Q: How does a small helical protein cover a patch of greasy side chains while also suiting the charged and polar groups around it? That is the problem posed by this site on a VRR-NUC domain-containing protein from Sphingomonadaceae.

The target sequence is: MSEIAIQTRFRARVKMLCPAVSVVAIPNAGKRTRGAAAQVKREGLSAGFPDVMCLWSHGNDPANVEPRIAFIEFKATKGRMSENQSEWFERLARNGFDVSVQRDANEAIAWLRALGAPFLMMEAA

The starting minibinder, 65 residues long, is: MEEGEFEDALDEAKFIRRFIRRYLRAARRRGRRRISPEIIEQLYKIAEGILDEWLEEKKKEEEKR

A model of the two together, with the target as the first chain:
């Protein structure tokens, strides 16, 4: 299954199961833009940065909200992490971010749940 | 809004910038390890890149009129 197909399925499932999470496609060295002016600005983005970040606030109480950021790199079943991607993953992890390589949308959903993302059907269990 | 869906990329870029500010302030307030300046720059460049895509799309829409 292609990276695009896995990411599309993941986005659809987050929208259904956990809409409080914002899923952001990160514009990076890959094909992100439609014009030459965007290419000039893209030179400031680092090669190998993750493809997706997920944003949510832990606890909907305004007085006790913790903003969370998690990064995901989607890979096809046999796709490999590049040297730049691996380096960025280690750098982000050392700085306290949650990072994951995912080859399946359901596994990515399970990972977000384990991080405490606010799934709609979450119960005390 | 649904599942982080935004009316357009301008709204998305604004949300991301505000979210990053809140995240960094909360991390500092909680005494968490200092995030490197390079990573902070990358976070803001994400929002900047999304805004640039919106601007390019708006220019193309105007050219089609």
């Amino acid at each position: 299954m292609s990276e695009i197909a896995i990411q599309t399925r993941f986005r659809a499932r987050v929208k259904m199961l956990c809409p409080a999470v914002s899923v952001v496609a990160i514009p990076n060295a890959g094909k992100r833009t439609r014009g030459a002016a965007a290419q000039v600005k893209r030179e400031g983005l680092s090669a190998g940065f993750p493809d997706v970040m997920c944003l949510w606030s832990h606890g909907n109480d305004p007085a006790n909200v913790e903003p969370r950021i998690a990064f995901i790199e989607f890979k096809a079943t046999k796709g490999r992490m590049s040297e730049n991607q691996s380096e960025w993953f280690e750098r982000l992890a050392r700085n306290g971010f949650d990072v994951s390589v995912q080859r399946d949308a359901n596994e990515a959903i399970a990972w977000l749940r384990a991080l405490g993302a606010p799934f709609l059907m979450m119960e005390a269990a | 809004m649904e599942e982080g869906e935004f009316e357009d990329a301008l709204d998305e870029a604004k949300f991301i910038r505000r979210f990053i500010r809140r995240y960094l302030r909360a991390a500092r307030r909680r005494g968490r390890r200092r995030i490197s300046p390079e990573i902070i720059e990358q976070l803001y460049k994400i929002a900047e890149g999304i805004l640039d895509e919106w601007l390019e799309e708006k220019k193309k829409e105007e050219e089609k009129r």

What kind of evidence is there for comparing its mutants?

A: All structures and binding outcomes here are computational estimates, and none has been measured. Each mutant is built on the current lead, the best design so far, and compared with it.

Q: What does E38T/K60Y do to the starting design?

A: Predicted affinity is about the same, so neither edit is kept. In the binder's second helix, Glu38 lies against target Trp88 and forms a salt bridge with target Arg91, whereas the short, neutral Thr38 hardly reaches either. Farther along, Tyr60 rests on target Arg34, which the lysine only grazes. Losses and gains may cancel.

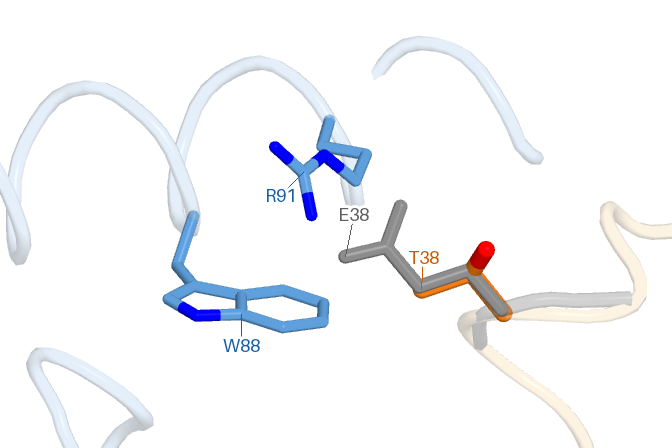
E38T is shown beside target Trp88 and Arg91, with the old side chain gray, the new one orange and target residues blue. The close-ups each come from a single predicted structure, whose polar contacts are dashed; a bond that most other predictions lack is treated as absent in the text.

Q: What about I16V, in the first helix?

A: This mutant is predicted to bind more tightly and becomes the current lead. Valine keeps isoleucine's branched, nonpolar character with one carbon fewer, and it meets the same target residues, Val24 and Met53. Elsewhere, binder Glu38 loses its salt bridge. The smaller side chain may fit more comfortably, but the contacts do not explain the gain.

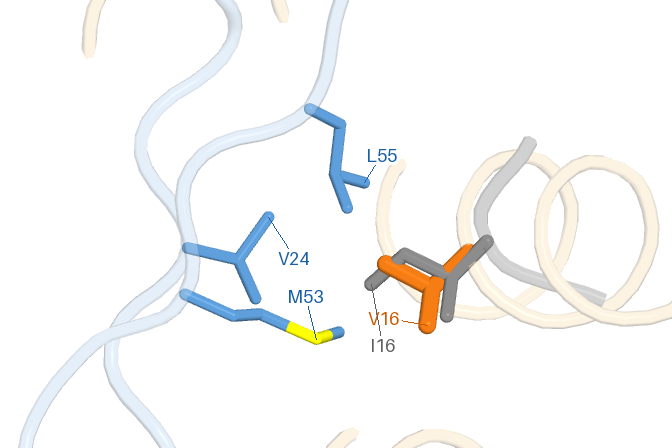
I16V is shown with target Val24, Met53 and Leu55.

Q: How does Y23L/E53Y compare with that lead?

A: It ranks far lower and is dropped. Tyr23, in the binder's first helix, spans target Pro67, Arg68, Ile69 and Phe97, while leucine reaches only Pro67 and Ile69. Neighboring binder Phe19 also loses target Ile69. On the second helix, Tyr53 picks up target Ala36. Losing the broad ring at position 23 is a plausible cause, though the two edits cannot be separated.

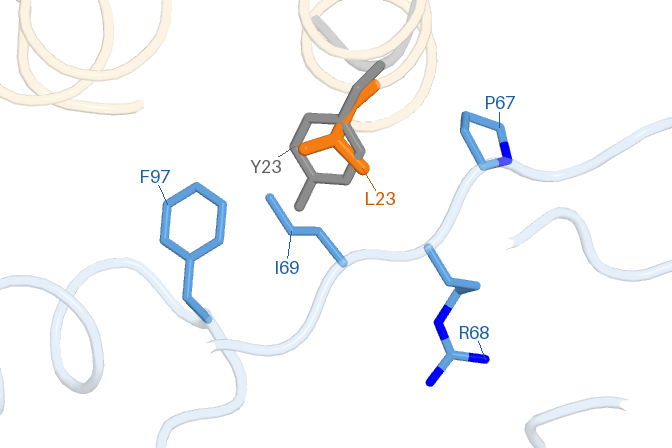
Y23L is shown with target Pro67, Arg68, Ile69 and Phe97.

Q: And E3Q/F19L?

A: The modelled interaction gets weaker, and the lead stays. Binder Phe19 sits among target Leu55, Trp56, Pro67, Arg68 and Ile69. Leucine keeps the first two and adds target Ser57, but lets go of the rest. The binder shifts, and its Phe15 and Val16 lose nonpolar contacts. Gln3, in the binder's opening loop, merely brushes target Lys15 and Pro19, so position 19 seems the likelier cause.

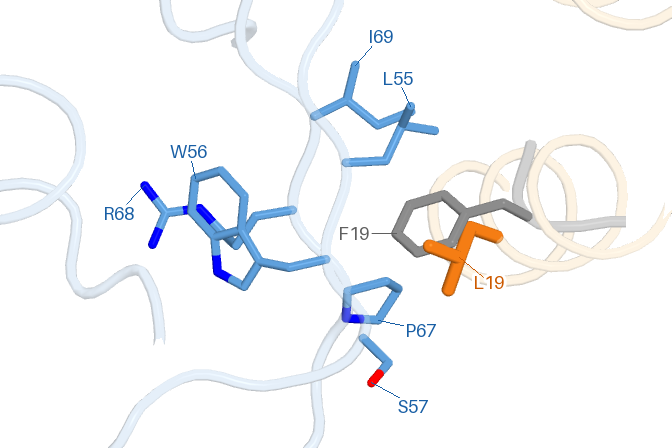
F19L is shown with target Leu55, Trp56, Ser57, Pro67, Arg68 and Ile69.

Q: What happens with E5N/I39V?

A: The ranking hardly moves, and the edits are left behind. Ile39, early in the binder's second helix, touches target Trp88, Arg91, Leu92, Asn95 and Phe97. The smaller valine retains Arg91 and Phe97, which may be enough. In the opening loop, Asn5 skims target Lys15, where glutamate has no steady partner.

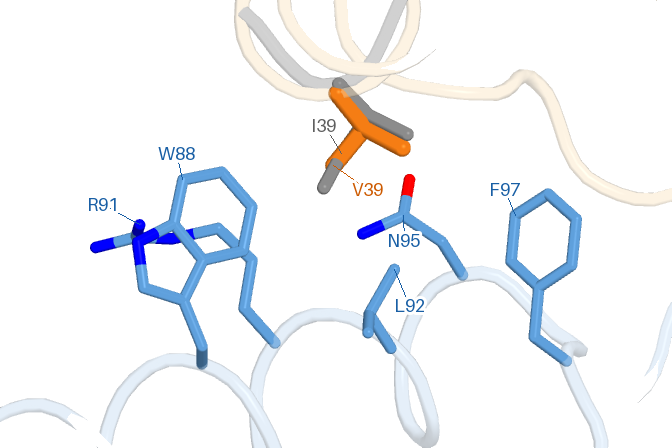
I39V is shown with target Trp88, Arg91, Leu92, Asn95 and Phe97.

Q: How does F19I fare?

A: Predicted affinity is lower, so Phe19 stays. Isoleucine contacts target Leu55, Trp56, Ser57 and Pro67 but misses Arg68 and Ile69. The binder settles differently, with its Val16 leaving target Val24 and Met53. Since isoleucine is also hydrophobic, the ring's reach and flat shape probably matter beyond greasiness alone.

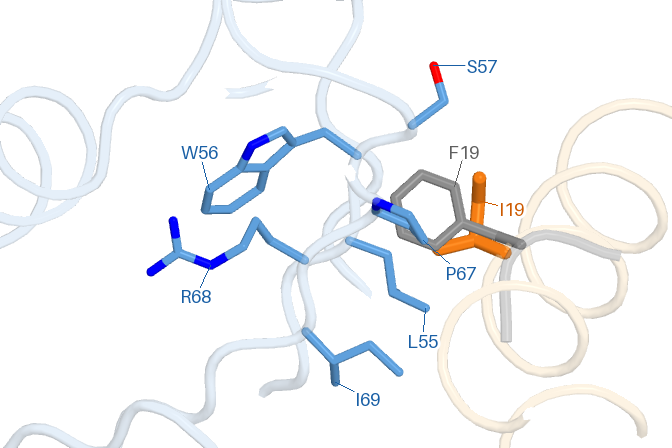
F19I is shown with target Leu55 to Ser57 and Pro67 to Ile69.

Q: What about S36I, in the loop between the helices?

A: It ranks about level with the lead and is not adopted. Binder Ser36 hydrogen bonds to target Asn95 through its backbone, so the bond survives the change of side chain. Isoleucine adds contact with target Arg91 and Asn95, but a greasy group may gain little against these polar residues.

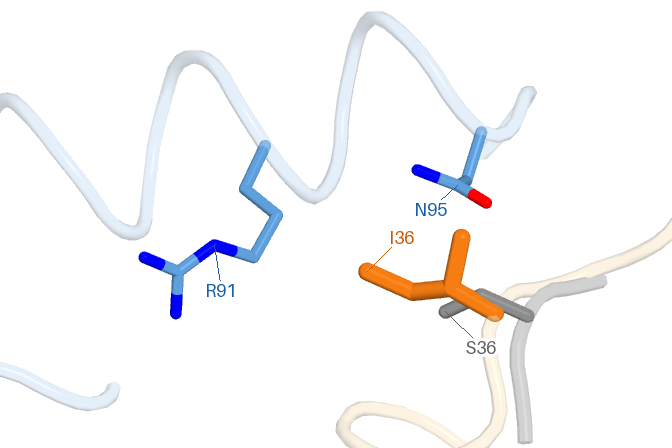
S36I is shown with target Arg91 and Asn95.

Q: What is the outcome for F19V/Y23M?

A: This mutant is predicted to bind far more weakly and is discarded. Val19 holds only target Leu55 and Ile69, and the flexible Met23 keeps target Pro67, Ile69 and Phe97 but loses Arg68. Binder Val16 again parts from target Val24 and Met53. The original rings lie a helical turn apart and may form one broad surface that these replacements cannot reproduce.

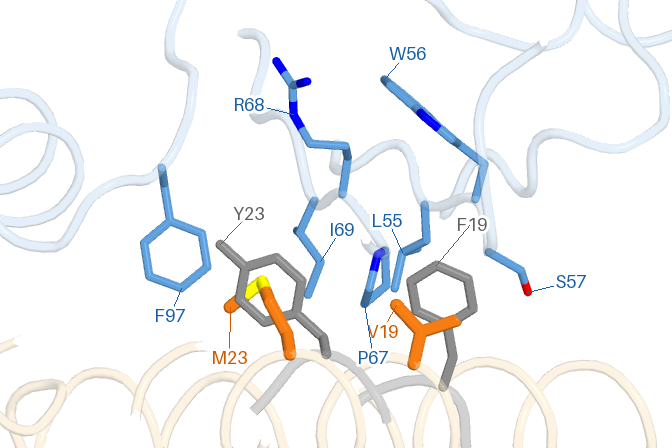
F19V/Y23M is shown with target Leu55 to Ser57, Pro67 to Ile69, and Phe97.

Q: And E5K/F19K?

A: Predicted affinity is much lower, leaving the lead unchanged. Lys19 hydrogen bonds to target Ser57 but gives up the ring's nonpolar contacts, and binder Phe15 and Val16 lose target Leu55 and Met53, respectively. Lys5 finds no steady partner. Placing a charge in a largely hydrophobic patch probably costs more than the hydrogen bond returns.

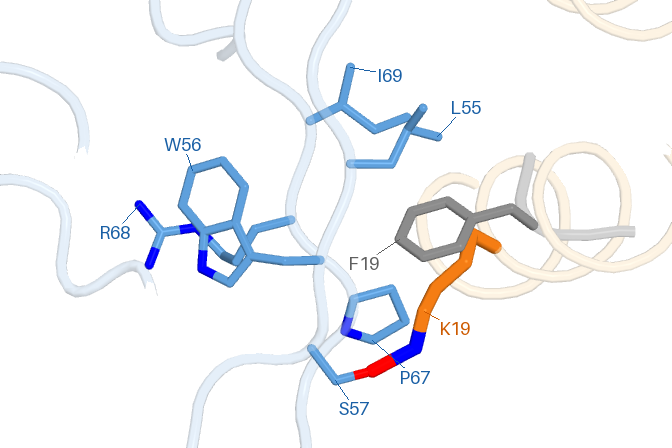
F19K is shown with target Leu55 to Ser57 and Pro67 to Ile69.

Q: What does R33I do?

A: The modelled interaction is about as strong as before, and the edit is not kept. In the lead's connecting loop, Arg33 only grazes target Arg94, while isoleucine leans on target Asn95. Binder Glu38 also regains its salt bridge to target Arg91. The arginine appears to contribute little that needs replacing.

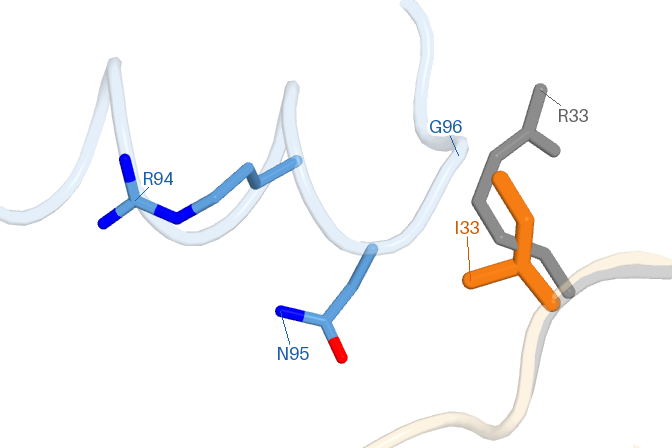
R33I is shown with target Arg94, Asn95 and Gly96.

Q: How about I39W/Q42L, both in the second helix?

A: There is no real change in rank, so the lead stands. The bulky Trp39 meets the same target residues as isoleucine and hydrogen bonds to target Asn95, while binder Ser36 loses its own bond there. Leu42 stays against target Trp88 but lacks glutamine's hydrogen bond to target Ser46 and its contact with Phe49. The target seems to have room here without rewarding extra bulk.

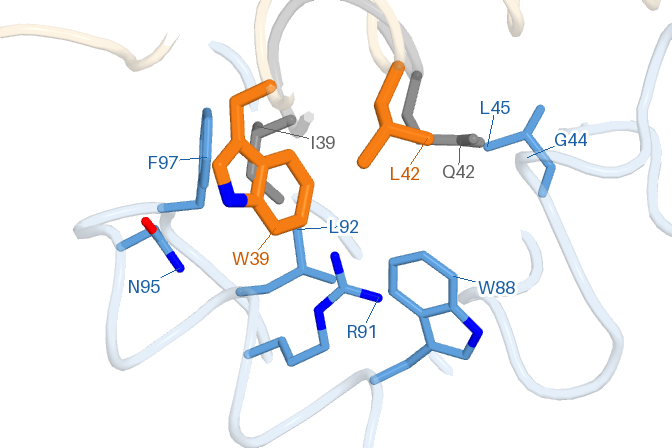
I39W/Q42L is shown with target residues including Trp88, Arg91, Leu92, Asn95 and Phe97.

Q: Where does F19Q/G49A rank?

A: Far lower, and neither edit is carried forward. The polar Gln19 makes only glancing contact with target Leu55 and abandons the ring's other partners. On the second helix, Ala49 adds a methyl group against target Pro27, which glycine scarcely reaches. Uncovering the hydrophobic patch probably outweighs that addition.

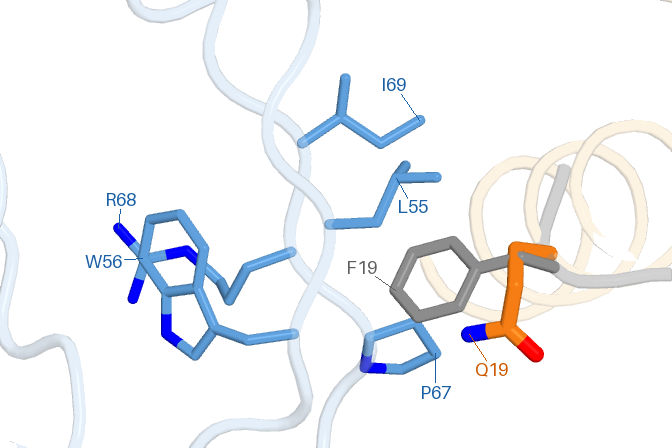
F19Q is shown with target Leu55, Trp56, Pro67, Arg68 and Ile69.

Q: What happens with E5Q?

A: Predicted affinity is essentially unchanged, and the lead keeps Glu5. The neutral glutamine brushes target Ser22, while binder Lys45 loses contact with target Leu45. Glu5 has no steady partner in this lead, which may be why removing its charge matters so little.

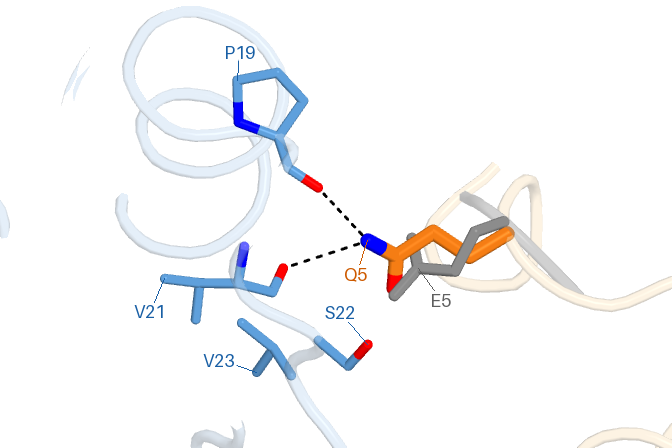
E5Q is shown with target Pro19, Val21, Ser22 and Val23.

Q: And F19L by itself?

A: It is predicted to bind more weakly and is set aside. Leucine again trades target Pro67, Arg68 and Ile69 for Ser57. Binder Phe15 loses target Leu55, and binder Val16 loses target Val24 and Met53. F19L is therefore enough to lower the rank without E3Q, perhaps because the ring also helps seat its neighbors along the helix.

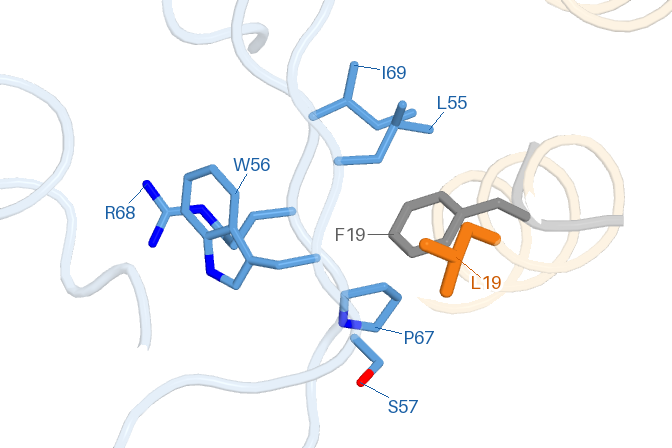
F19L is shown with target Leu55 to Ser57 and Pro67 to Ile69.

Q: What does I39V/I46V give?

A: A similar rank, so both isoleucines stay. Val39 keeps target Arg91, Asn95 and Phe97 while losing Trp88 and Leu92. Two turns along the helix, Val46 covers target Ile26, Phe49 and Met53 just as isoleucine does. Both positions seem to accept a smaller branched side chain, although the return of binder Glu38's salt bridge could mask a cost.

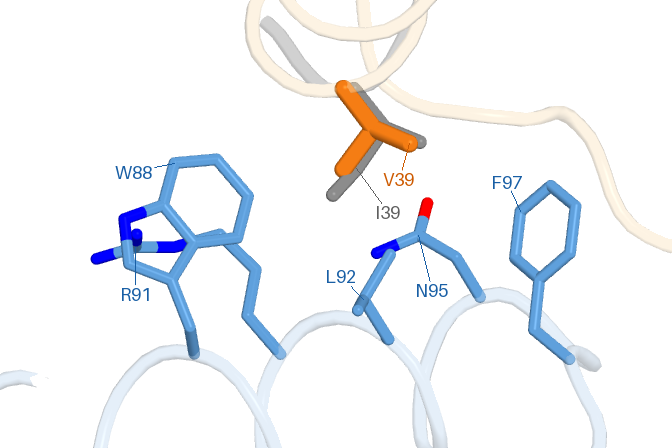
I39V is shown with target Trp88, Arg91, Leu92, Asn95 and Phe97.

Q: How does A26D/Q42A fare?

A: The modelled interaction gets stronger, making this the current lead. On the first helix, Asp26 keeps alanine's contact with target Pro67 but brings a negative charge near target Glu66. Binder Arg30 exchanges its salt bridge with that glutamate for a hydrogen bond to target Asn64. Ala42 still touches target Trp88, without glutamine's links to target Ser46 and Phe49. Like charges and lost contacts would normally be unfavorable, so the contacts leave this gain unexplained, and neither edit can be credited alone.

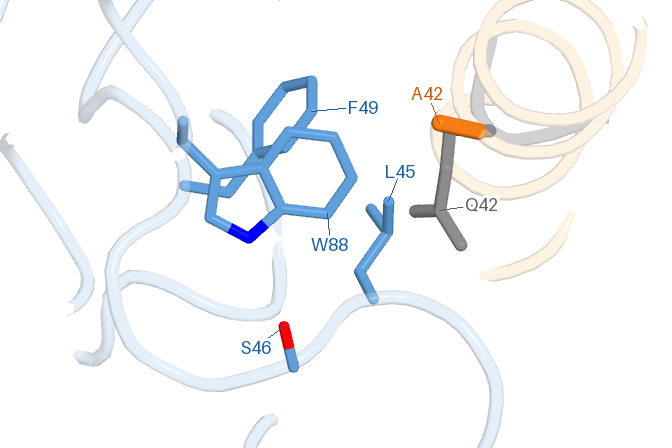
Q42A is shown with target Leu45, Ser46, Phe49 and Trp88.

Q: What does I39V do on this lead?

A: Predicted affinity stays about level, and Ile39 is retained. Valine loses target Leu92 but still lies against target Arg91, Asn95 and Phe97. With no accompanying edit, this suggests that reaching Leu92 adds little.

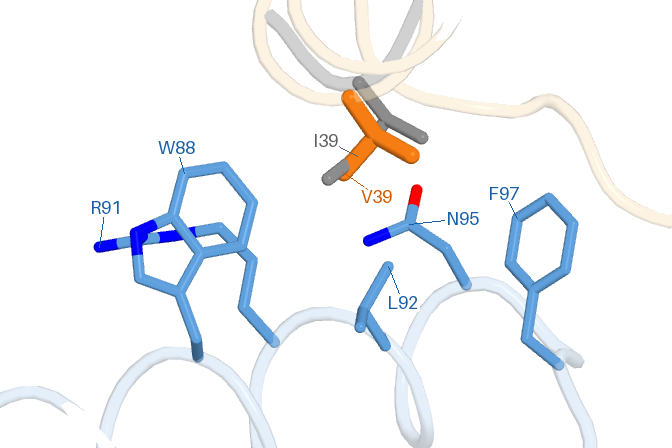
I39V is shown with target Trp88, Arg91, Leu92, Asn95 and Phe97.

Q: Which design is best overall?

A: The one carrying I16V/A26D/Q42A, which ranks higher than the start and has a confidently predicted interface.

Its sequence is: MEEGEFEDALDEAKFVRRFIRRYLRDARRRGRRRISPEIIEALYKIAEGILDEWLEEKKKEEEKR

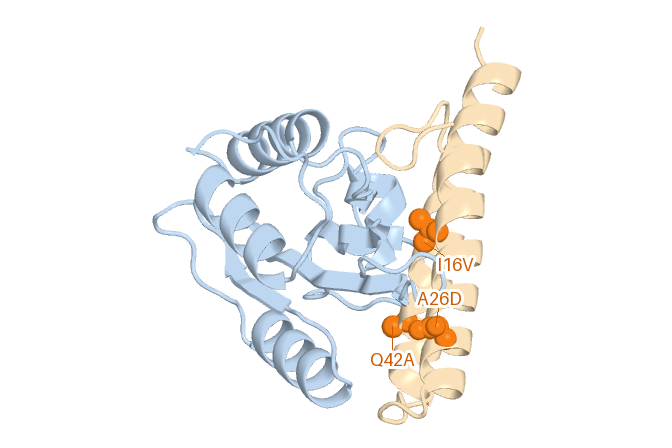
The whole final complex is shown with the target pale blue, the binder pale orange, and the side chains changed by I16V/A26D/Q42A as orange spheres.

Q: So what does this target want from a binder?

A: Above all, the predictions favor phenylalanine at binder position 19, bridging target Leu55 and Trp56 to the stretch from Pro67 to Ile69. Tyr23 beside it also looks worth keeping, though it is only ever changed alongside another edit. At position 16, valine is preferred to isoleucine against target Val24 and Met53.

The second helix appears more tolerant. Nonpolar side chains of different sizes serve at position 39, near target Phe97, and either isoleucine or valine serves at 46, near target Phe49. Binder Ala42 and Asp26 are favored as a pair, while the edits at loop positions 33 and 36, and E5Q, make little difference.

What the predictions argue against is trading the first helix's rings at 19 and 23 for aliphatic side chains, or putting a polar or charged one at 19. They also give no reason to chase extra contacts around the edges, since those do not reliably raise predicted affinity.